# Shaping a nanobody against a bacterial CRM domain protein

The target was a bacterial protein containing a CRM domain, a small fold known for binding RNA; the sequence used may be only part of the full protein. The site lay across several helices and their neighbouring loops, where hydrophobic patches sat among charged side chains and exposed backbone.

Target sequence: MKLSGKEKRKLRAAGNRLKPEVWIGKEGISEGVAETIENSFQTKELVKIKLQENCSLDKNEAAQILAQMITAQVVQIIGNTILLYRPLPEQAEEFLRCCGFLFRTYPKIHQTGG

Starting nanobody: QVQLQESGGGLVQAGGSLRLSCAASGSSFYINRMGWYRQAPGKLRELVAAIINGYPPEYADSVKGRFTISRDNAKNTVYLQMNSLKAEDTAVYYCNAEVFRGIKLGEYWGQGTQVTVSS

In silico complex, binder last:
Amino acid sequence: MKLSGKEKRKLRAAGNRLKPEVWIGKEGISEGVAETIENSFQTKELVKIKLQENCSLDKNEAAQILAQMITAQVVQIIGNTILLYRPLPEQAEEFLRCCGFLFRTYPKIHQTGG
Amino acid sequence: QVQLQESGGGLVQAGGSLRLSCAASGSSFYINRMGWYRQAPGKLRELVAAIINGYPPEYADSVKGRFTISRDNAKNTVYLQMNSLKAEDTAVYYCNAEVFRGIKLGEYWGQGTQVTVSS
Repeated sequence: MKLSGKEKRKLRAAGNRLKPEVWIGKEGISEGVAETIENSFQTKELVKIKLQENCSLDKNEAAQILAQMITAQVVQIIGNTILLYRPLPEQAEEFLRCCGFLFRTYPKIHQTGG
Repeated sequence: QVQLQESGGGLVQAGGSLRLSCAASGSSFYINRMGWYRQAPGKLRELVAAIINGYPPEYADSVKGRFTISRDNAKNTVYLQMNSLKAEDTAVYYCNAEVFRGIKLGEYWGQGTQVTVSS
């Protein structure tokens, strides 16, 4: 199910009360950053992320990458702050069908031999 | 680089069970999605089961109720418990993972493990 404009407005309002809990600095988006965001989503549906001044990533690009890595939706980008949403597990199947991040097949040219 | 190593395949009689394992190894990677595909002779490779962090597993209709996928994120390992096996389940089973190394997305495949179900 795609978030409606009304649903996004409610999530943004809830997000305004949140403080950033994940910071992305000069090392960019790392395995540790992804794991931290994933752990936060175990207990929450909204996670606020801040790009520090020493981060070289464009905020819109960072938001798209994070949304893909965590299978989440970008709700808001204000300044250097990104608000991500991921539904409760009961609703997650509908979100995946709606948002199109399911089950990609890539050409084998991106695989290295083992 | 990331490597996927499968184990647990073999020969089993119909109605039997097998458990497949796939461990991801390497440095500096984050795995969002792991799953199993299979390919029988003369057929296209098809999805069997997949698991994405934070979401319920997805299964092909033909295996629902018989197969269970699970994941140990600490070990970067995915398992496929296959029960009530049928001759039609005979195939090479491939582990698949979507892996981020930094911000770059890549797709990785194991070498495959043969599952043969005899009547």

Every structure and binding effect described here was predicted by computer, not measured. Residues are numbered sequentially along each chain, without an antibody numbering scheme. Each step made several swaps in the parent, the best binder up to that point.

## CDR2 and CDR3 at the hydrophobic patches

Step 1 combined Y55N, F100Y and L105I, and was predicted to impair binding severely. In the parent, Y55 of CDR2 lay against target T71, R86, A92, F95 and L96 and hydrogen-bonded to the T71 backbone. In CDR3, F100 rested on target Q68 and M69, while L105 only grazed Q68. The variant could not be placed reliably, but a small, polar asparagine would probably cover little of the tyrosine's patch.

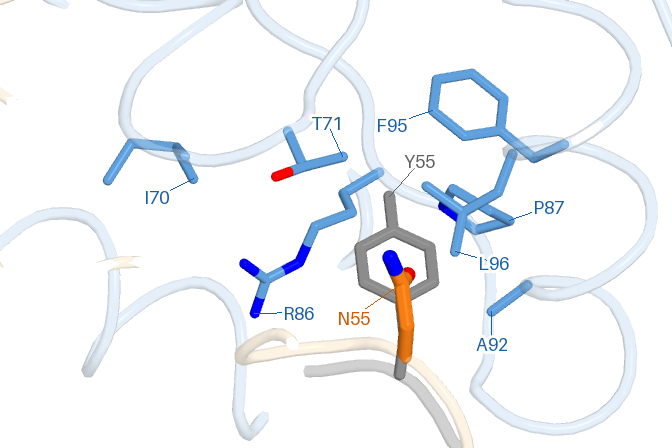
Y55N laid onto the parent's pose, with the old side chain gray, the new one orange, and target residues including T71, R86, F95 and L96 blue. Here and below, any dashes link polar atoms that lie close in one sampled model; the discussion ignores those that don't recur across predictions.

P56K and F100L, in step 2, also brought a large predicted loss. Binder P56 had touched target A92, and F100 had offered a flat ring to target Q68 and M69. Aromatic rings pack well against methionine, so leucine may have been a poor substitute, though there was no dependable pose to check.

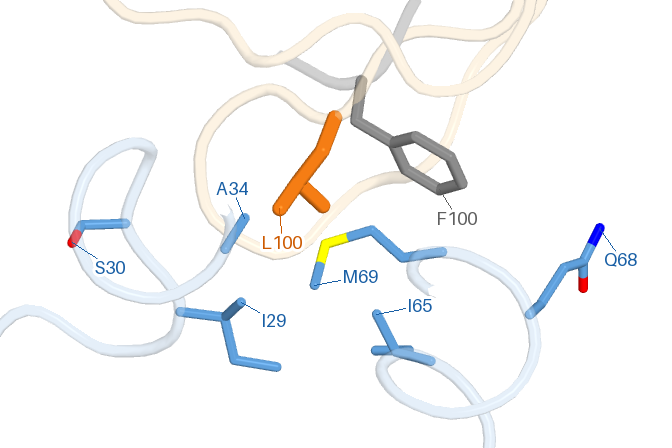
F100L beside target I65, Q68 and M69.

Step 3 tried S28G, Y55R and P57A, which were predicted to impair binding. The arginine still reached target T71 and L96 but lost the hydrogen bond and the packing with R86, A92 and F95. A new bond from the binder's G28 backbone to target E31 apparently did not compensate, and position 57 had no lasting contact in either form.

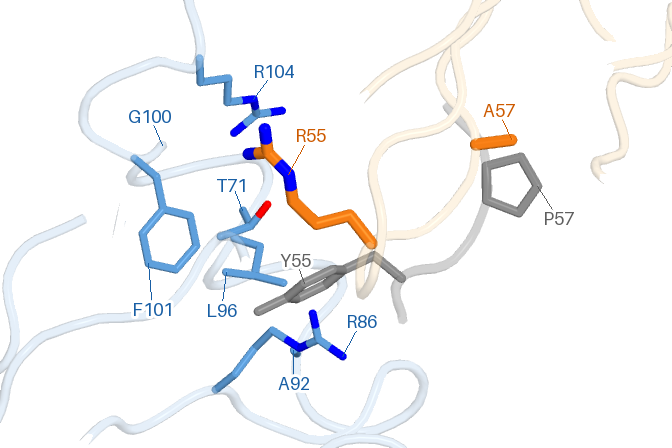
Y55R and P57A with target T71, R86, A92 and L96.

With S28N and Y55L in step 4, predicted binding again weakened. Binder position 28 stayed at the fringe of target E31. Leucine kept contact with target T71, A92 and L96, but missed R86 and F95 and had no hydroxyl for the backbone. Hydrophobicity alone seemed insufficient here, and the starting design remained the parent.

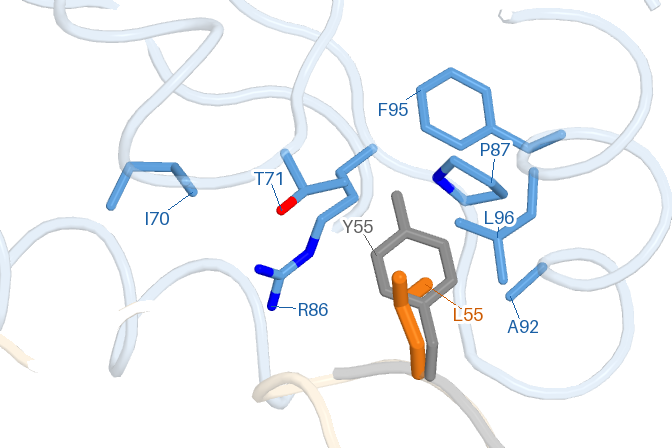
Y55L among target T71, R86, A92, F95 and L96.

## CDR1 and CDR2 along the target's E38 helix

Step 5 paired Y30F with G54N and was predicted to improve binding, so both swaps were kept. Y30 in CDR1 had covered target E31, A34, E35 and M69; in a shifted pose, phenylalanine traded E31 for E38 and I70. Where glycine had only skimmed the surface, N54 in CDR2 lay against target E38 and Q42 and bonded to E38 through its own backbone. Binder N32 also gained a hydrogen bond to the target's Q68 backbone, and binder N53 gained bonds to E38 and the M69 backbone. Either swap could have driven this reseating.

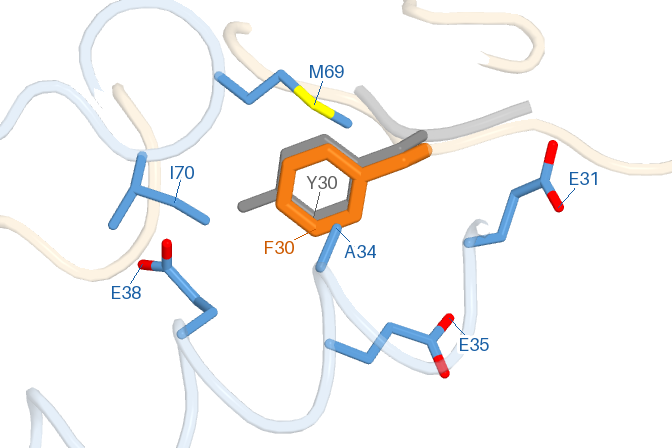
Y30F against target A34, E35, E38, M69 and I70.

N32Y, N53L and E107D followed in step 6 and sharply impaired predicted binding. In the new parent, N32 and N53 both bonded to target T71 and nearby backbone, with N53 also reaching E38; binder E107 had no stable partner. No trustworthy pose emerged. Leucine cannot make side-chain hydrogen bonds, and tyrosine may have crowded the same polar junction.

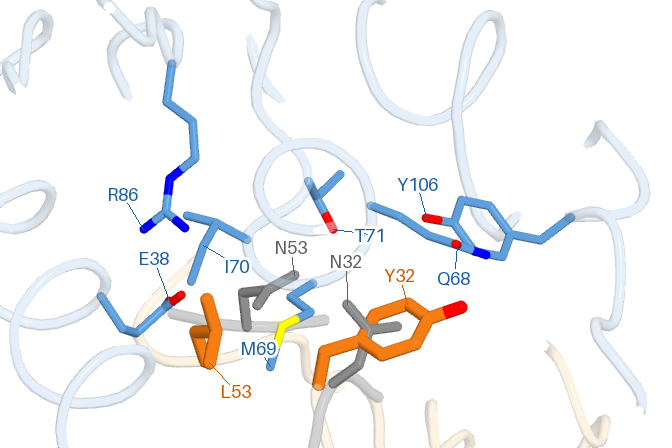
N53L and N32Y laid onto the parent's pose near target E38, Q68, M69 and T71.

## CDR3 over target Q68 and M69

In step 7, E58I with F100L was predicted to impair binding greatly. Isoleucine turned a marginal CDR2 position into one that packed against target E93, L96 and L102, while the leucine kept target M69 but lost Q68. The pose moved, and binder N32 and Y55 lost their bonds to target T71, although Y55 found others at R86 and P87. The added contacts apparently could not repay those losses.

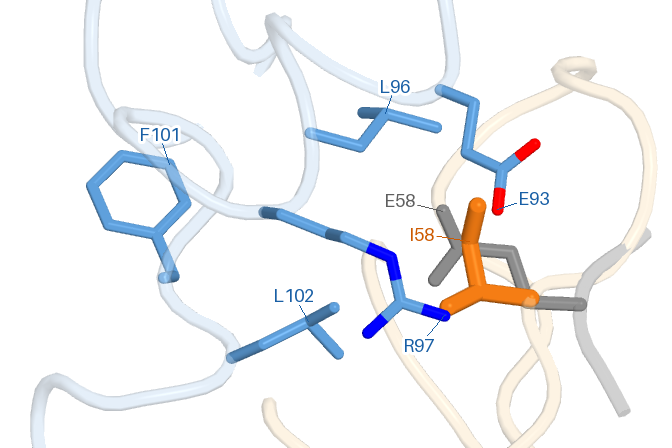
E58I near target E93, L96 and L102.

Step 8 introduced F29N and F100T, and computed binding fell steeply. Binder F29 had only brushed target E31, whereas F100 covered Q68 and M69. Short, branched threonine was thus the likelier culprit, but the variant had no reliable pose, and F29 might also have supported the shape of CDR1.

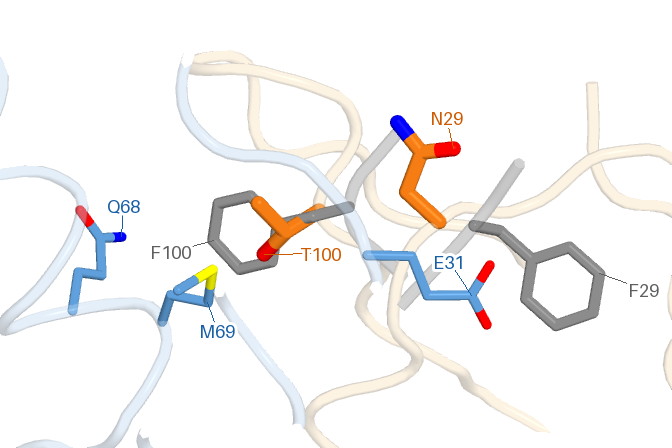
F100T and F29N with target E31, Q68 and M69.

## The polar network around target T71

For N32L and Y55K in step 9, the prediction was much weaker binding. Leucine removed the amide that had bonded to target T71 and the Q68 and M69 backbone. Lysine replaced a broad ring with a flexible, positive chain near target R86. Either could have hurt, and the new contacts could not be established.

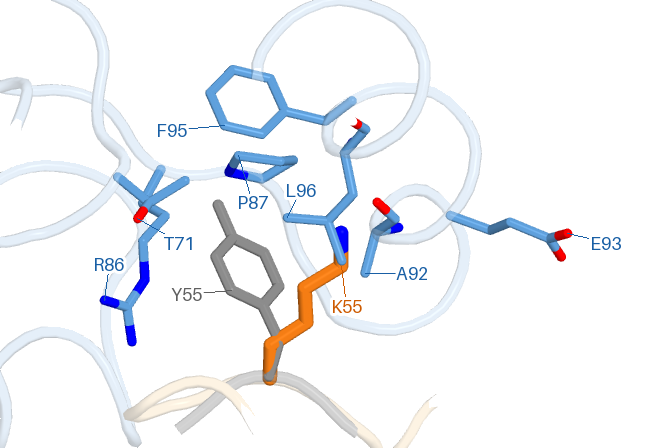
Y55K laid onto the parent's pose among target T71, R86, F95 and L96.

Step 10, N53H with Y55Q, was likewise predicted to impair binding heavily and gave no credible pose. Both new side chains could form hydrogen bonds, which suggested that polarity was not enough. Histidine probably could not reproduce asparagine's fit between target E38 and T71, and glutamine lacked tyrosine's packing face.

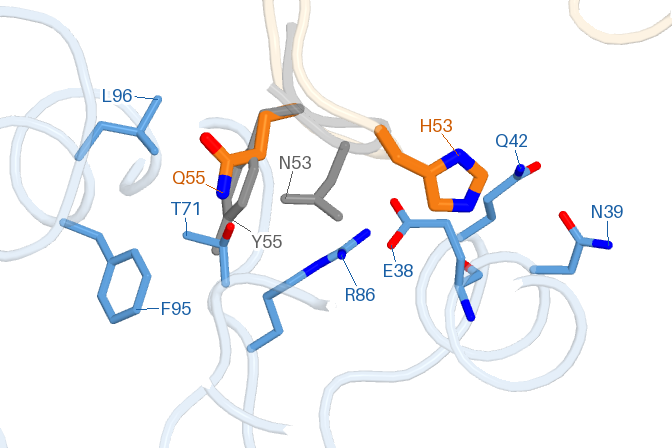
Y55Q and N53H laid onto the parent's pose near target E38, T71, R86 and F95.

Y55R and E107D made up step 11, with a large drop in predicted binding. The variant's placement was uncertain, but binder E107 had held no steady contact, so suspicion fell on the arginine. As in step 3, it took away the ring and put a positive charge near target R86.

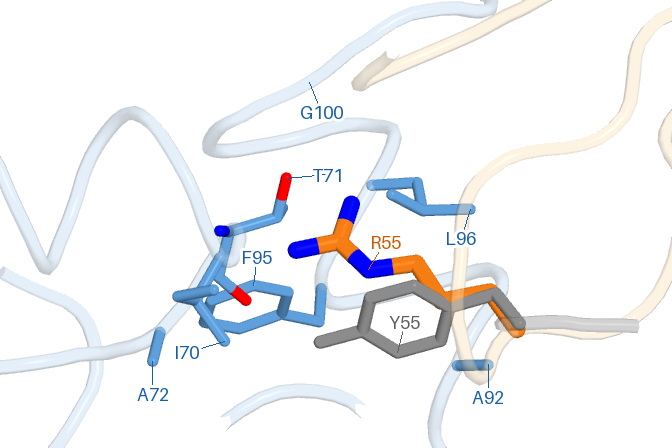
Y55R laid onto the parent's pose beside target T71, A92, F95 and L96.

Step 12 brought S28G, N53R and L105P, and was predicted to impair binding. Binder positions 28 and 105 remained peripheral. R53 formed a salt bridge with target E35 but gave up asparagine's bonds to E38, T71 and the M69 backbone. As the pose shifted, binder N54 lost its bond to target E38, and Y55 moved from target T71 toward R86 and P89. The salt bridge seemed a poor exchange for the compact network.

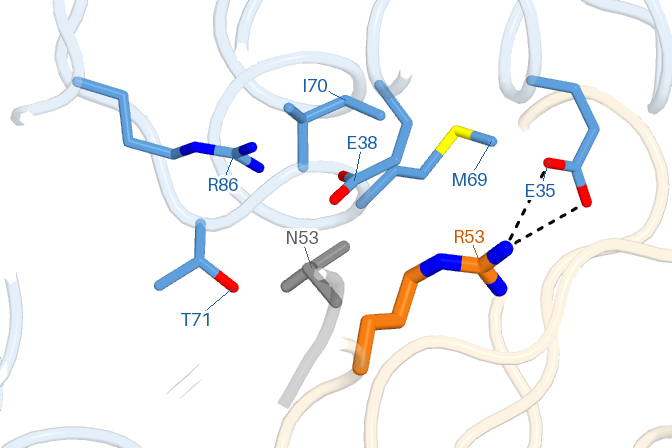
N53R with target E35, E38, M69 and T71.

## The target's I65 patch and E93 edge

Together, N32S and F100W in step 13 were predicted to improve binding and entered the parent. Tryptophan kept target Q68 and M69 and extended to I65. Serine lost the hydrogen bonds of binder N32 and merely grazed target M69, so those bonds were dispensable in this setting. The larger ring was a plausible source of the gain, although neither swap was tested alone.

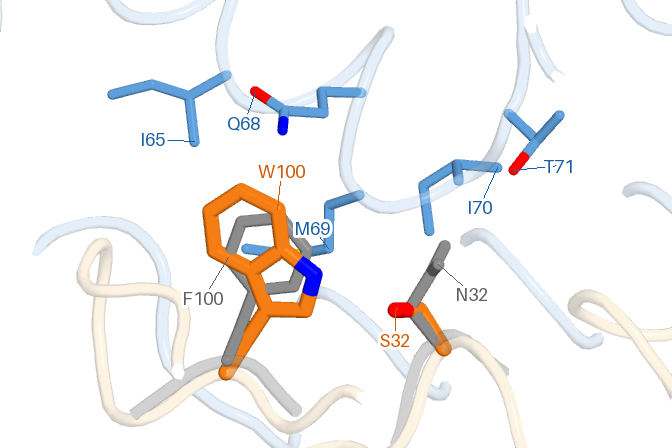
F100W and N32S beside target I65, Q68, M69 and T71.

Step 14 combined P56R, P57I and E107D; predicted binding improved, and all three were carried forward. Binder P56 had by then rested on target P89, whereas arginine lay along A92, E93 and L96 and formed a salt bridge with E93. In CDR3, D107 paired with target K108, while binder I57 stayed out of contact. The binder's Y55 gained a bond to the target's P87 backbone, and its N54 gained one to Q42, though some contacts with target E38 were lost. Charge pairing probably helped, but E107D had not rescued steps 6 or 11.

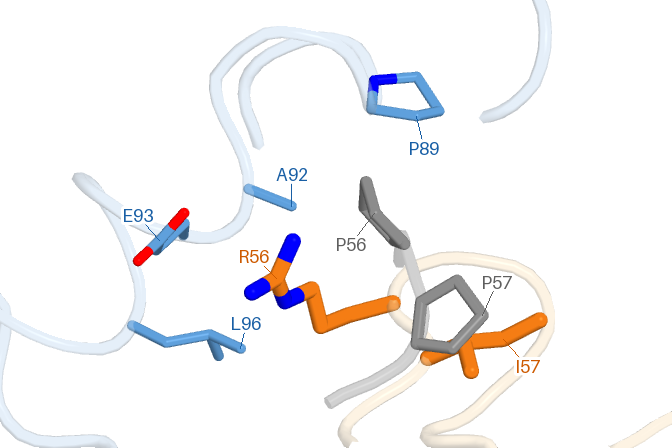
P56R and P57I near target P89, A92, E93 and L96.

## The CDR2 tip between target E38 and P89

N54G and Y55R, in step 15, were predicted to impair binding severely. Glycine let go of target E38 and Q42. In the shifted pose, the new arginine bonded to the target's F41 backbone and touched Q42 and P89, but left A92 and F95 and sat close to the like charge of R86. Binder N53 and R56 also lost contacts, suggesting that the whole loop tip had been disturbed.

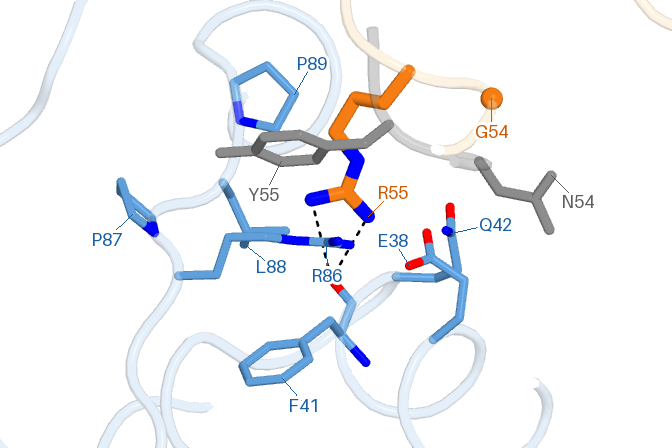
Y55R and N54G among target E38, F41, Q42, R86 and P89.

Step 16 tested S32Q with Y55H, and modelled binding was far weaker. The binder moved, and histidine bonded to target E61, away from the patch that tyrosine had occupied. Binder Q32 scarcely reached target I29, while F30 lost target M69 and N54 lost target E38. A smaller, more polar ring apparently could not hold the pose, at least alongside that glutamine.

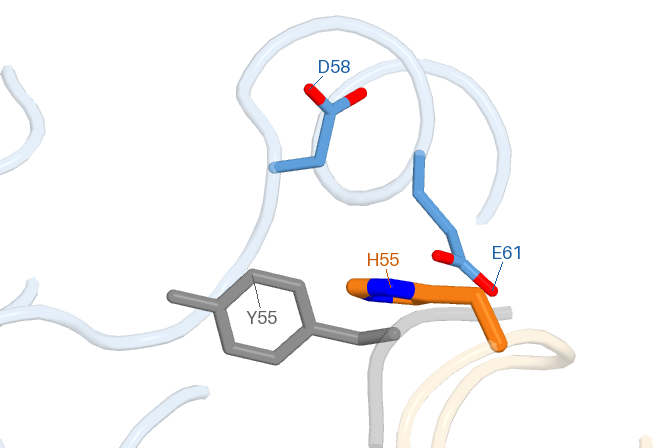
Y55H near target D58 and E61, with the parent laid onto the new pose.

A large predicted loss followed N53I and W100Y in step 17. Isoleucine could not bond to target E38, T71 or the M69 backbone as asparagine had, and tyrosine offered a smaller ring with a hydroxyl to the target's I65 patch. Without a reliable pose, both explanations remained inferences.

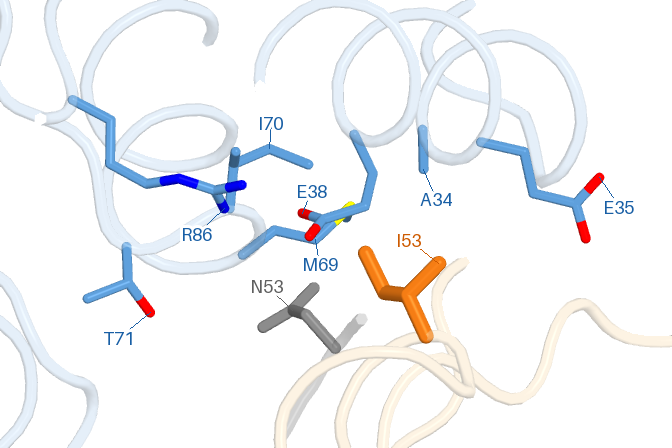
N53I beside target E38, M69, I70 and T71.

Step 18 made F30Y, I52T and N53G, which were predicted to impair binding strongly. Y30 kept phenylalanine's contacts and added a bond to target E38, and binder position 52 stayed marginal. Glycine, however, lost the N53 network, and binder N54 lost its bonds to target E38 and Q42 as the pose shifted. The contacts pointed more to CDR2 than to the restored hydroxyl.

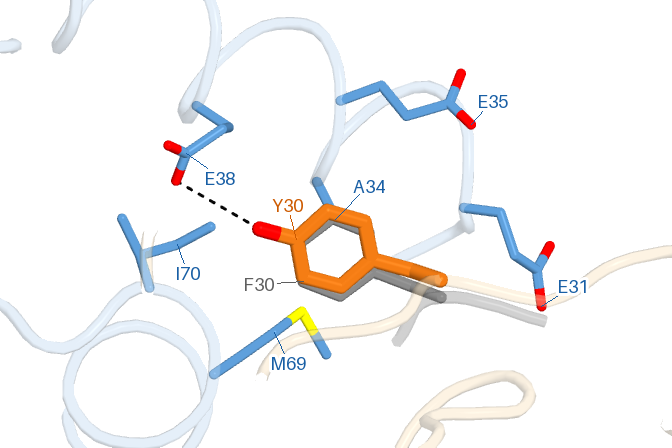
F30Y against target E31, A34, E35, E38 and M69.

In step 19, N53S, R56K and W100Y weakened predicted binding, and the parent stood. Each swap preserved only part of an interaction. Serine bonded to target T71 alone, lysine kept arginine's packing without the salt bridge to target E93, and tyrosine held target M69 without I65 or Q68. New framework contacts with target Y106 apparently did not make up the difference.

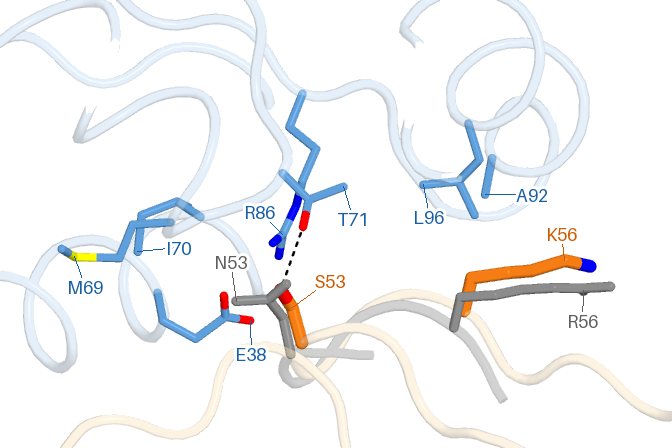
N53S and R56K with target E38, T71, A92 and L96.

## The whole interface

The best design was the one from step 14, carrying Y30F, N32S, G54N, P56R, P57I, F100W and E107D. It was predicted to bind far better than the start, with a confidently modelled interface.

Final nanobody: QVQLQESGGGLVQAGGSLRLSCAASGSSFFISRMGWYRQAPGKLRELVAAIINNYRIEYADSVKGRFTISRDNAKNTVYLQMNSLKAEDTAVYYCNAEVWRGIKLGDYWGQGTQVTVSS

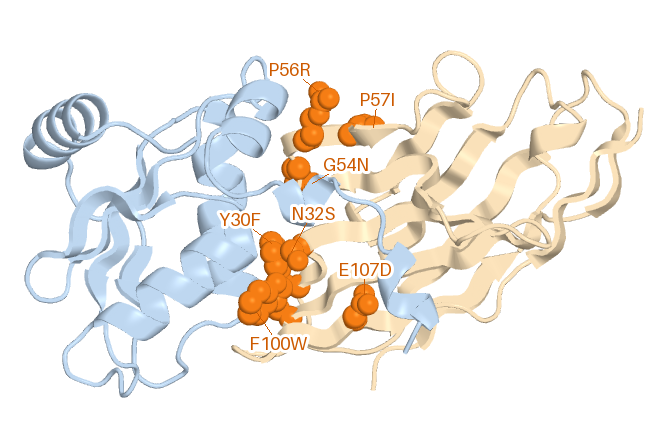
The final complex, with the target pale blue, the binder pale orange, and side chains that differ from the start as orange spheres.

The predictions favored aromatic anchors on the binder: phenylalanine at 30 over target A34, M69 and I70; tyrosine at 55 against target R86, P87, P89, A92 and F95; and tryptophan at 100 across target I65, Q68 and M69. Binder I103 extended that hydrophobic cover to target I29 and L57. Between the rings, they favored compact amides, with N53 linking target E38, T71 and the M69 backbone, and N54 lying against target E38 and Q42. Complementary charges completed the interface: binder R56 with target E93, binder D107 with target K108, and the unchanged binder E98 with target R104 and K108.

Because swaps always came in groups, the recurring patterns were the firmest guide to what to avoid. Predicted binding fell in every step that replaced binder Y55 or N53, and in every step that put leucine, threonine or tyrosine at 100. New contacts accompanied a predicted gain only when the binder kept that tyrosine, that asparagine, and phenylalanine or tryptophan at 100.